User: The target is a bacterial four helix bundle protein: MKDFRKLNVWQKAHELALEVYGATASFPRDEIYGLTSQIRRACVSIPANIAEGCGGQGDAEFGRFLQIAMGSASELEYHLILARELGFLKEEDSASLNKQVTEVKRMITVLIQRVKRLAVGSQPSTLRSQRSAVAESR
The starting nanobody, numbered sequentially, is: QVQLQESGGGLVQPGGSLRLSCIASGRIDDGFVIGWFRQVPGKERTFVSGIDLFDDSLYYVNSVKGRFTISRDRAKNTVYLQMNSLKPEDTAVYYCAAIRVLLSKKYWGQGTQVTVSS

A model of the two together, with the target as the first chain:
Amino acid sequence: MKDFRKLNVWQKAHELALEVYGATASFPRDEIYGLTSQIRRACVSIPANIAEGCGGQGDAEFGRFLQIAMGSASELEYHLILARELGFLKEEDSASLNKQVTEVKRMITVLIQRVKRLAVGSQPSTLRSQRSAVAESR
Amino acid sequence: QVQLQESGGGLVQPGGSLRLSCIASGRIDDGFVIGWFRQVPGKERTFVSGIDLFDDSLYYVNSVKGRFTISRDRAKNTVYLQMNSLKPEDTAVYYCAAIRVLLSKKYWGQGTQVTVSS
Repeated sequence: MKDFRKLNVWQKAHELALEVYGATASFPRDEIYGLTSQIRRACVSIPANIAEGCGGQGDAEFGRFLQIAMGSASELEYHLILARELGFLKEEDSASLNKQVTEVKRMITVLIQRVKRLAVGSQPSTLRSQRSAVAESR
Repeated sequence: QVQLQESGGGLVQPGGSLRLSCIASGRIDDGFVIGWFRQVPGKERTFVSGIDLFDDSLYYVNSVKGRFTISRDRAKNTVYLQMNSLKPEDTAVYYCAAIRVLLSKKYWGQGTQVTVSS
């Protein structure tokens, strides 16, 4: 088992989740019904899935949870942009949070690629295949 | 490239109802959120309600939740805002908006006046 608290990606995802909770708590009193819960669920799912992957057995399971965490990061990115466009998130706050989301996504990508390289000898790998940007944004 | 035509505004007494319509034409796909903003003179436009065309997720500001209902007719490319239990504070110009979220691009209609007064 890995100690998720020692992973830089987990620490950054955890800090991002705390900042997202702070930002959504500051939404105007006429806060958008339904959007806050989607944002908060997505941001918490990132560190939660990284941690769950650390508690499992082997690199394949870790890689699987990293891919789930990547999907949650893409969902967060979408909804943070939507919140800005609807007028509930200031431009500077949206830019700061999306910069952090992008950093976390890059760190997750590096880990996914490392896990795939470690598994090359035991199963087919398509690491050289690029993930679709559309799949990441959904 | 996207045109929006609102209709359905008017004068109504407190407690009354109106239905706003927004016909969308041009290059609209499932990457849009379509909905309504409103503006009181001297203030900025503020969000009211929207529907995400990808998965039909519905969004409302808390001040209209339970009174307003957003819906769409896919065949007519039309989004509706049913406004019930109207209050004087709902008085505003209502604008239809189409938001291409990932490109951060908004398209606006010309606005329709809603006035709620005795």
All structures and binding outcomes here are predicted, not measured.

Could you estimate whether the nanobody replacements F54->M and S104->F strengthen, weaken or preserve binding? F54 has no steady contact; S104 hydrogen-bonds to target R84 and E85.

Advisor: They weaken it greatly, by this estimate. No reliable pose emerges, perhaps partly because phenylalanine cannot supply serine's hydrogen bonds.

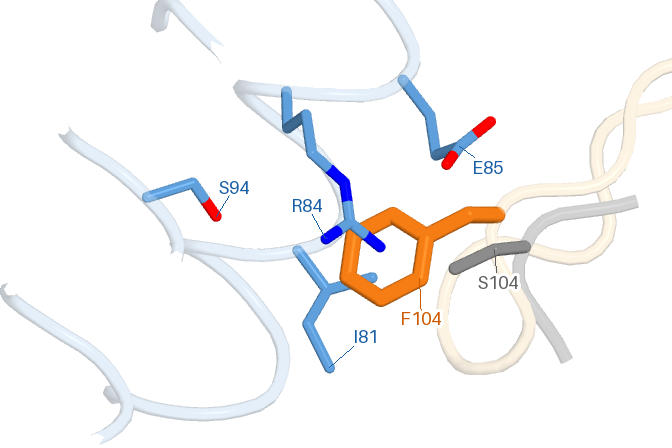
S104->F near target R84 and E85, with the old side chain gray, the new orange and the target blue. Only one of the repeated predictions is pictured each time, with dashes for its possible hydrogen bonds; the discussion ignores those that don't recur across predictions.

User: Would you keep or drop the mutant with S57->I and Y59->R in CDR2? S57 grazes target Q38; Y59 hydrogen-bonds to Q38 and rests against I32, L35 and L82.

Advisor: Drop it; predicted binding suffers badly, with no dependable pose. Arginine's charge probably suits that hydrophobic patch poorly.

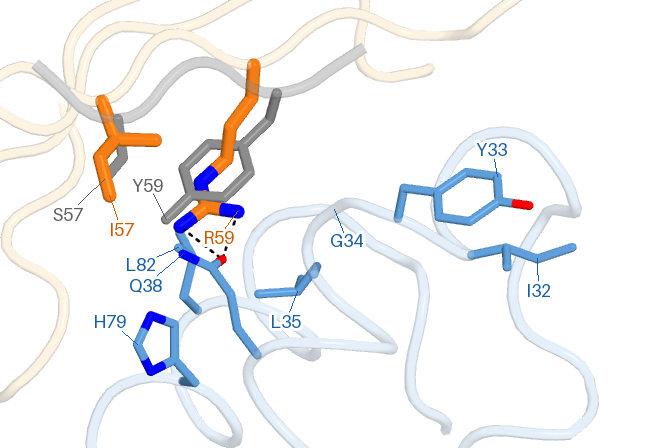
Y59->R and S57->I beside target I32, L35, Q38 and L82.

User: Will F54->D with V101->Y bind worse? F54 lacks steady contacts, while V101, in CDR3, nestles against target Y78, I81 and L82.

Advisor: Yes, far worse in the prediction, which finds no convincing pose. Tyrosine may be too bulky for valine's niche.

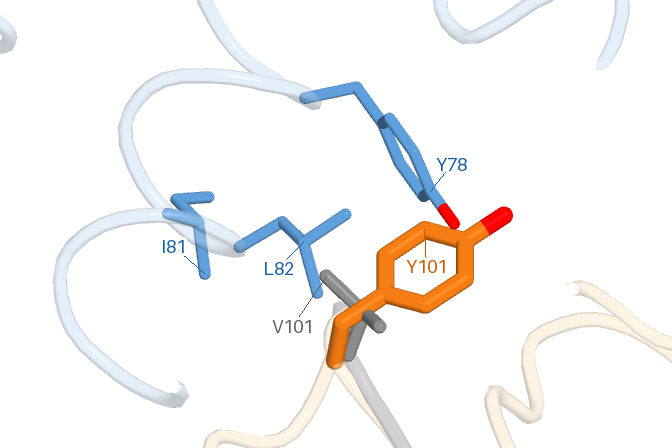
V101->Y by target Y78, I81 and L82.

User: How do S57->H and S104->K affect the favourability of binding? These serines respectively brush target Q38 and hydrogen-bond to R84 and E85.

Advisor: Computed favourability goes down. H57 leans on target Q38 and K104 on I81 and E85, but position 104's hydrogen bonds vanish, as does nanobody N62's to target E31. The new contacts apparently cannot compensate.

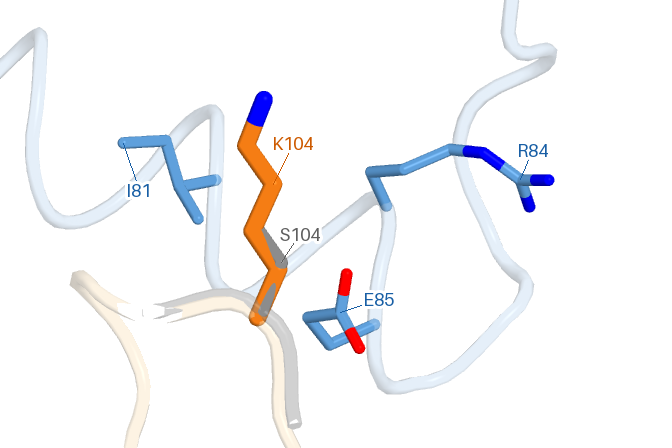
S104->K beside target I81, R84 and E85.

User: Is binding better with D52->S and K106->R? D52 hydrogen-bonds to target Y78; K106 salt-bridges to target E85 and hydrogen-bonds to its backbone.

Advisor: No, it is predicted to be worse. R106 keeps lysine's contacts, but S52 only skims target Y78, while nanobody Y59 loses L35 and Q38, and nanobody F47 loses F88. Serine may be too short to anchor CDR2.

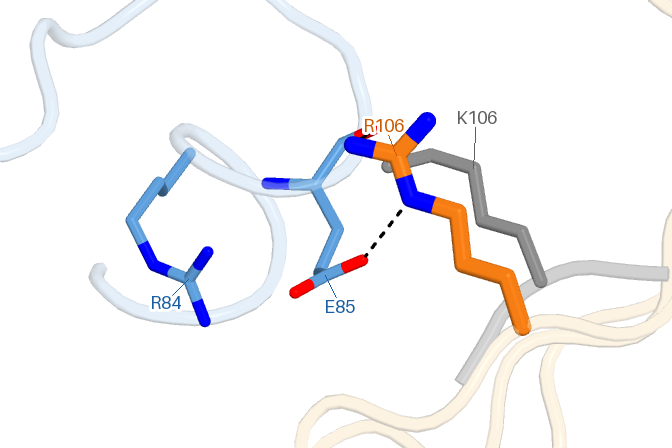
K106->R near target R84 and E85.

User: Hypothetically, would L53->W and R100->D make binding worse or better? Neither original residue steadily touches the target.

Advisor: Much worse, as modelled, with no trustworthy pose. The contacts don't explain this.

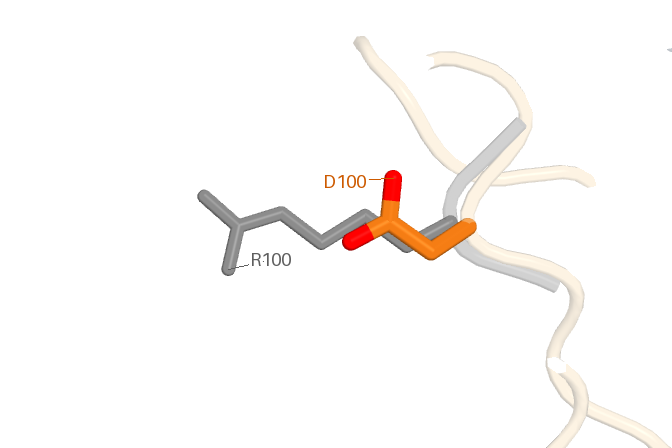
R100->D, with no target residue close enough to draw.

User: What is your estimate for Y59->H with S104->D? Y59 covers target I32, L35 and L82 and bonds to Q38; S104 bonds to R84 and E85.

Advisor: Binding weakens sharply, by this estimate, and placement becomes uncertain. Histidine offers less hydrophobic surface, and aspartate may repel target E85.

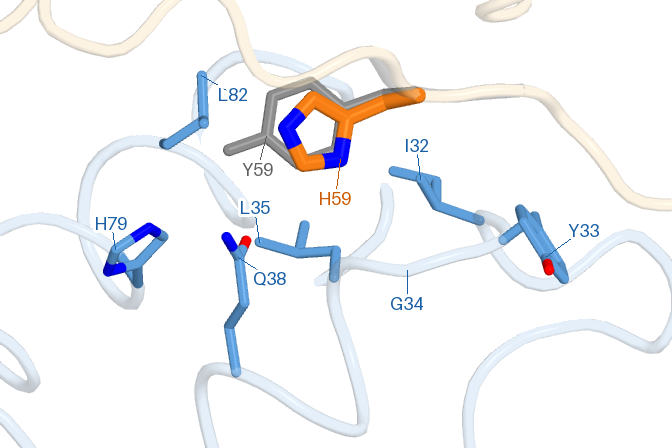
Y59->H by target I32, L35, Q38 and L82.

User: Keep or drop V101->N with S104->N? The valine touches target Y78, I81 and L82; the serine bonds to R84 and E85.

Advisor: Drop it; expected binding falls steeply, and no pose is credible. A polar amide probably fits valine's hydrophobic site badly, though either replacement could be responsible.

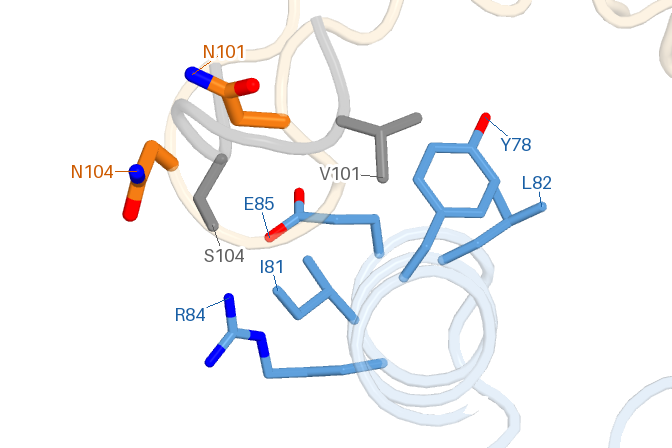
V101->N and S104->N near target Y78, I81, L82 and E85.

User: Will S57->K with Y59->W bind worse? S57 just reaches target Q38, while Y59 bonds to it and lies over I32, L35 and L82.

Advisor: No, better, according to the prediction, so this mutant becomes the parent sequence. K57 still only grazes target Q38. W59 gives up that hydrogen bond but keeps the hydrophobic contacts and adds H79. Nanobody N62 loses its bond to target E31, but it and S63 now bond to D30, and nanobody V61 meets E31. The larger ring plausibly fills the patch better, though the two replacements aren't separated.

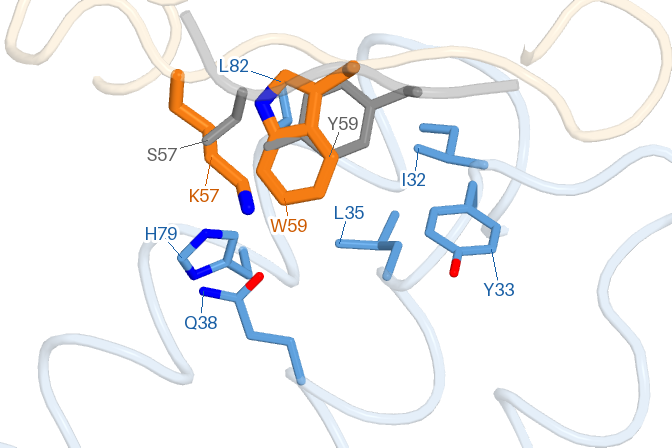
Y59->W and S57->K beside target I32, L35, Q38, H79 and L82.

User: On this parent sequence, how do G31->D and S104->D affect favourability? G31, in CDR1, has no steady contact; S104 bonds to target R84 and E85.

Advisor: It goes far down in the prediction. The nanobody docks differently, with D31 salt-bridging target R114 and touching V110, and D104 bonding to T126. Repulsion from target E85 may disfavour the earlier pose.

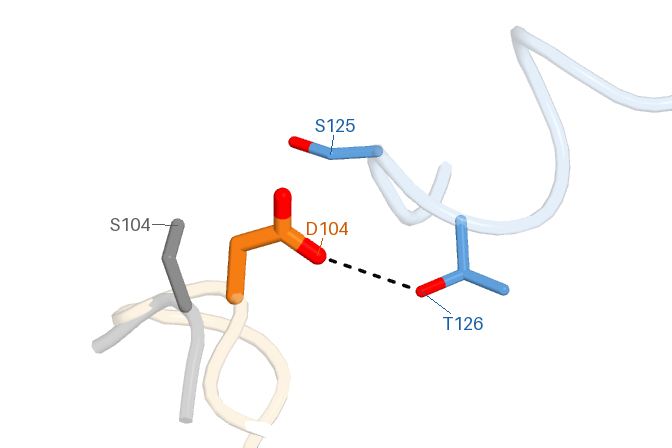
S104->D near target S125 and T126.

User: Is binding better with R27->Q and L102->E? R27 makes no lasting contact, and L102 rests on target Y78.

Advisor: No, it is computed to be much worse, without a settled pose. Glutamate may be unwelcome near the target's acidic E77 and E85.

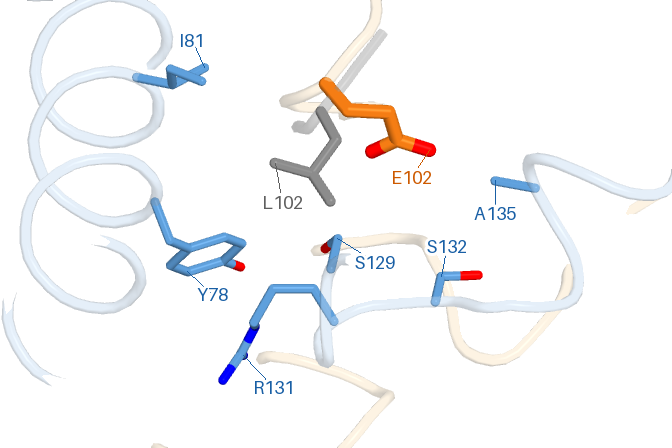
L102->E by target Y78 and I81.

User: Would R100->L and K106->R make binding worse or better? R100 brushes target R138; K106 holds E85 by a salt bridge and a bond to its backbone.

Advisor: Far worse, as predicted. R106 preserves those interactions, L100 has no steady contact, and nanobody V61 leaves target I32. Such small changes don't explain so large a decline.

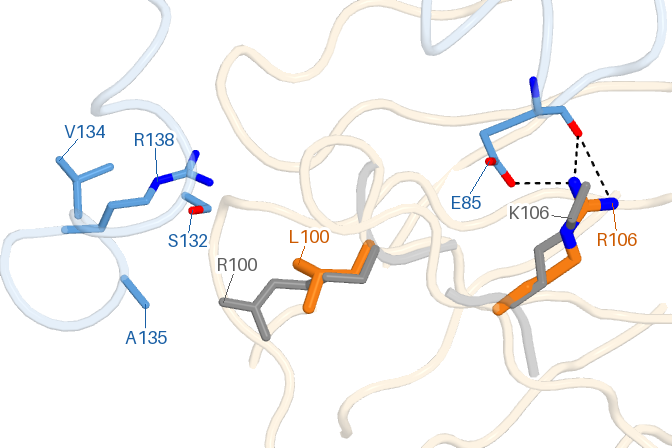
K106->R and R100->L near target E85 and R138.

User: Do D30->N and L102->R strengthen, weaken or preserve binding? Nanobody D30 has no steady contact; L102 touches target Y78.

Advisor: They roughly preserve it, by this estimate, and the parent sequence stays. N30 remains unengaged. R102 retains target Y78, salt-bridges E77 and bonds to S74's backbone, while nanobody V61 loses I32. The cost of desolvating arginine may offset its gains.

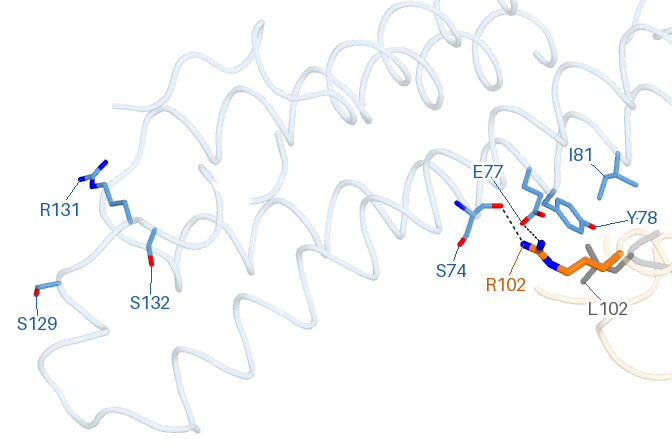
L102->R beside target S74, E77 and Y78.

User: Keep or drop F54->K with K106->H? In the parent sequence, F54 touches target R131, and K106 salt-bridges E85 and bonds to its backbone.

Advisor: Keep it; predicted binding improves, making this the parent sequence. H106 touches and hydrogen-bonds to target E85 without the salt bridge. K54 and nanobody D52 lie against target Y78, and nanobody L102 gains I81. Nanobody W59 loses target H79, I99 loses E85, and S104 loses R84. Closer enclosure of Y78 may outweigh these losses, but neither replacement can be credited alone.

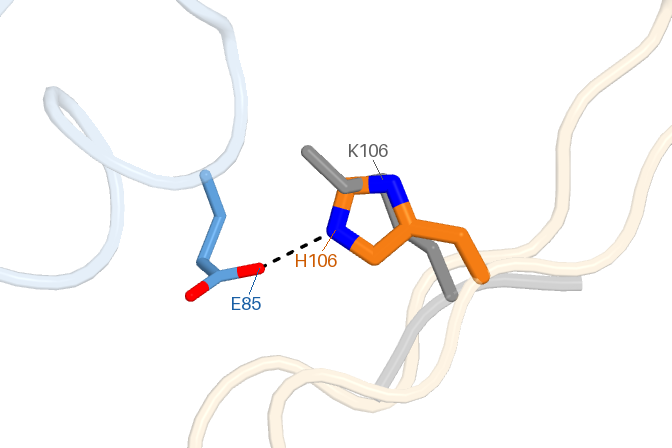
K106->H beside target E85.

User: Will D52->S with V101->L bind worse? D52 now touches and hydrogen-bonds to target Y78; V101 contacts Y78, I81 and L82.

Advisor: Yes, far worse by prediction, with no reliable docking. Serine may forfeit the bond, and even leucine may crowd valine's site.

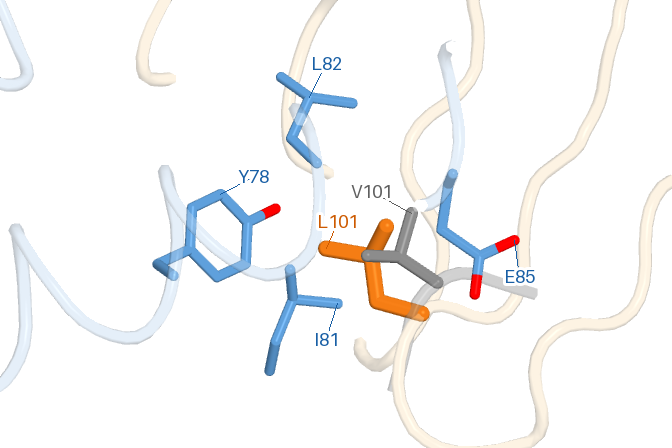
V101->L by target Y78, I81 and L82.

User: How do W59->F and S104->K affect favourability? W59 covers target I32, L35 and L82; S104 bonds to E85.

Advisor: It goes down, as modelled. F59 keeps those contacts and adds target G34, and nanobody V33 gains L82. K104 touches I81 and E85 without hydrogen bonding, while nanobody V61 loses E31 and I32, and L102 loses I81. The missing bond may matter, as in the earlier K104 mutant.

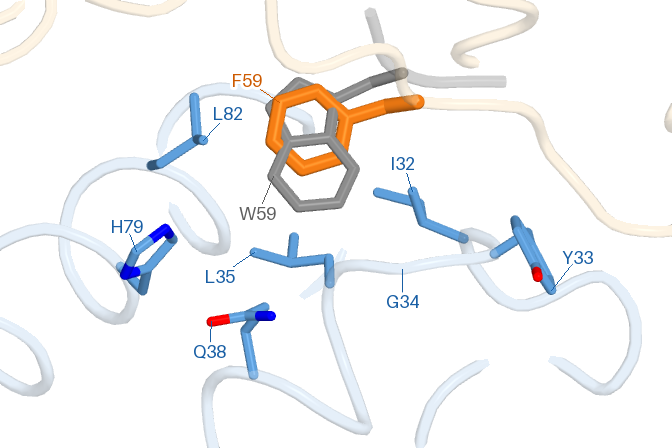
W59->F near target I32, G34, L35 and L82.

User: Is binding better with W59->T and V101->M? Both original residues touch target L82; W59 also meets I32 and L35, and V101 meets Y78 and I81.

Advisor: No, it is predicted to be far worse, with no believable pose. Threonine probably leaves the patch uncovered, and methionine may fit less snugly than valine.

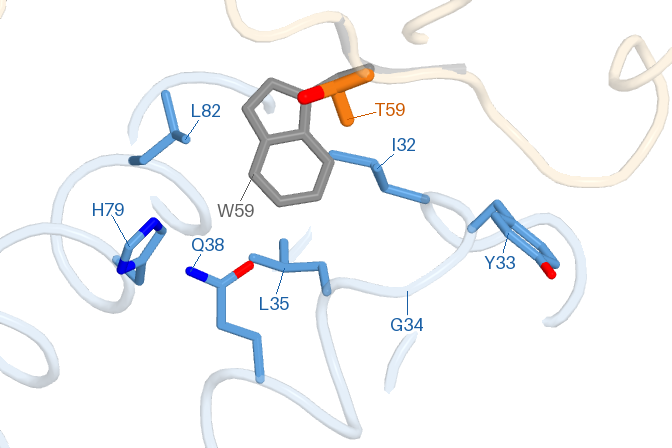
W59->T by target I32, L35 and L82.

User: Which sequence comes out best, and what does this target want?

Advisor: The best carries F54->K, S57->K, Y59->W and K106->H, and is predicted to bind far better than the start: QVQLQESGGGLVQPGGSLRLSCIASGRIDDGFVIGWFRQVPGKERTFVSGIDLKDDKLWYVNSVKGRFTISRDRAKNTVYLQMNSLKPEDTAVYYCAAIRVLLSKHYWGQGTQVTVSS

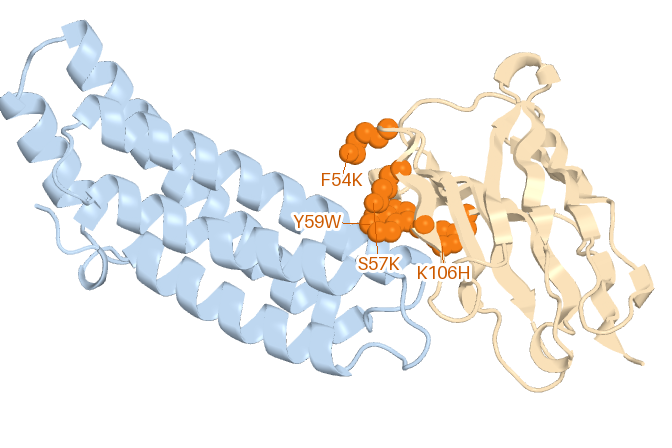
The final complex, target pale blue and nanobody pale orange, with changed side chains as orange spheres.

The predictions favor a large aromatic at nanobody position 59, over target I32, L35 and L82, and compact valine at 101, against target Y78, I81 and L82. Nanobody D52, K54 and L102 surround target Y78, while S104 and H106 supply hydrogen bonds to target E85. The framework contributes too: F37 and F47 cover target L86, and positions 60 to 63 and 65 hold the target's D30 to Y33 loop.

They disfavor small or polar residues at 59, acids at 102 or 104, and replacing D52, V101 or S104. R100 also seems worth retaining despite its scant contact. Because replacements come in pairs, each of these preferences is an inference.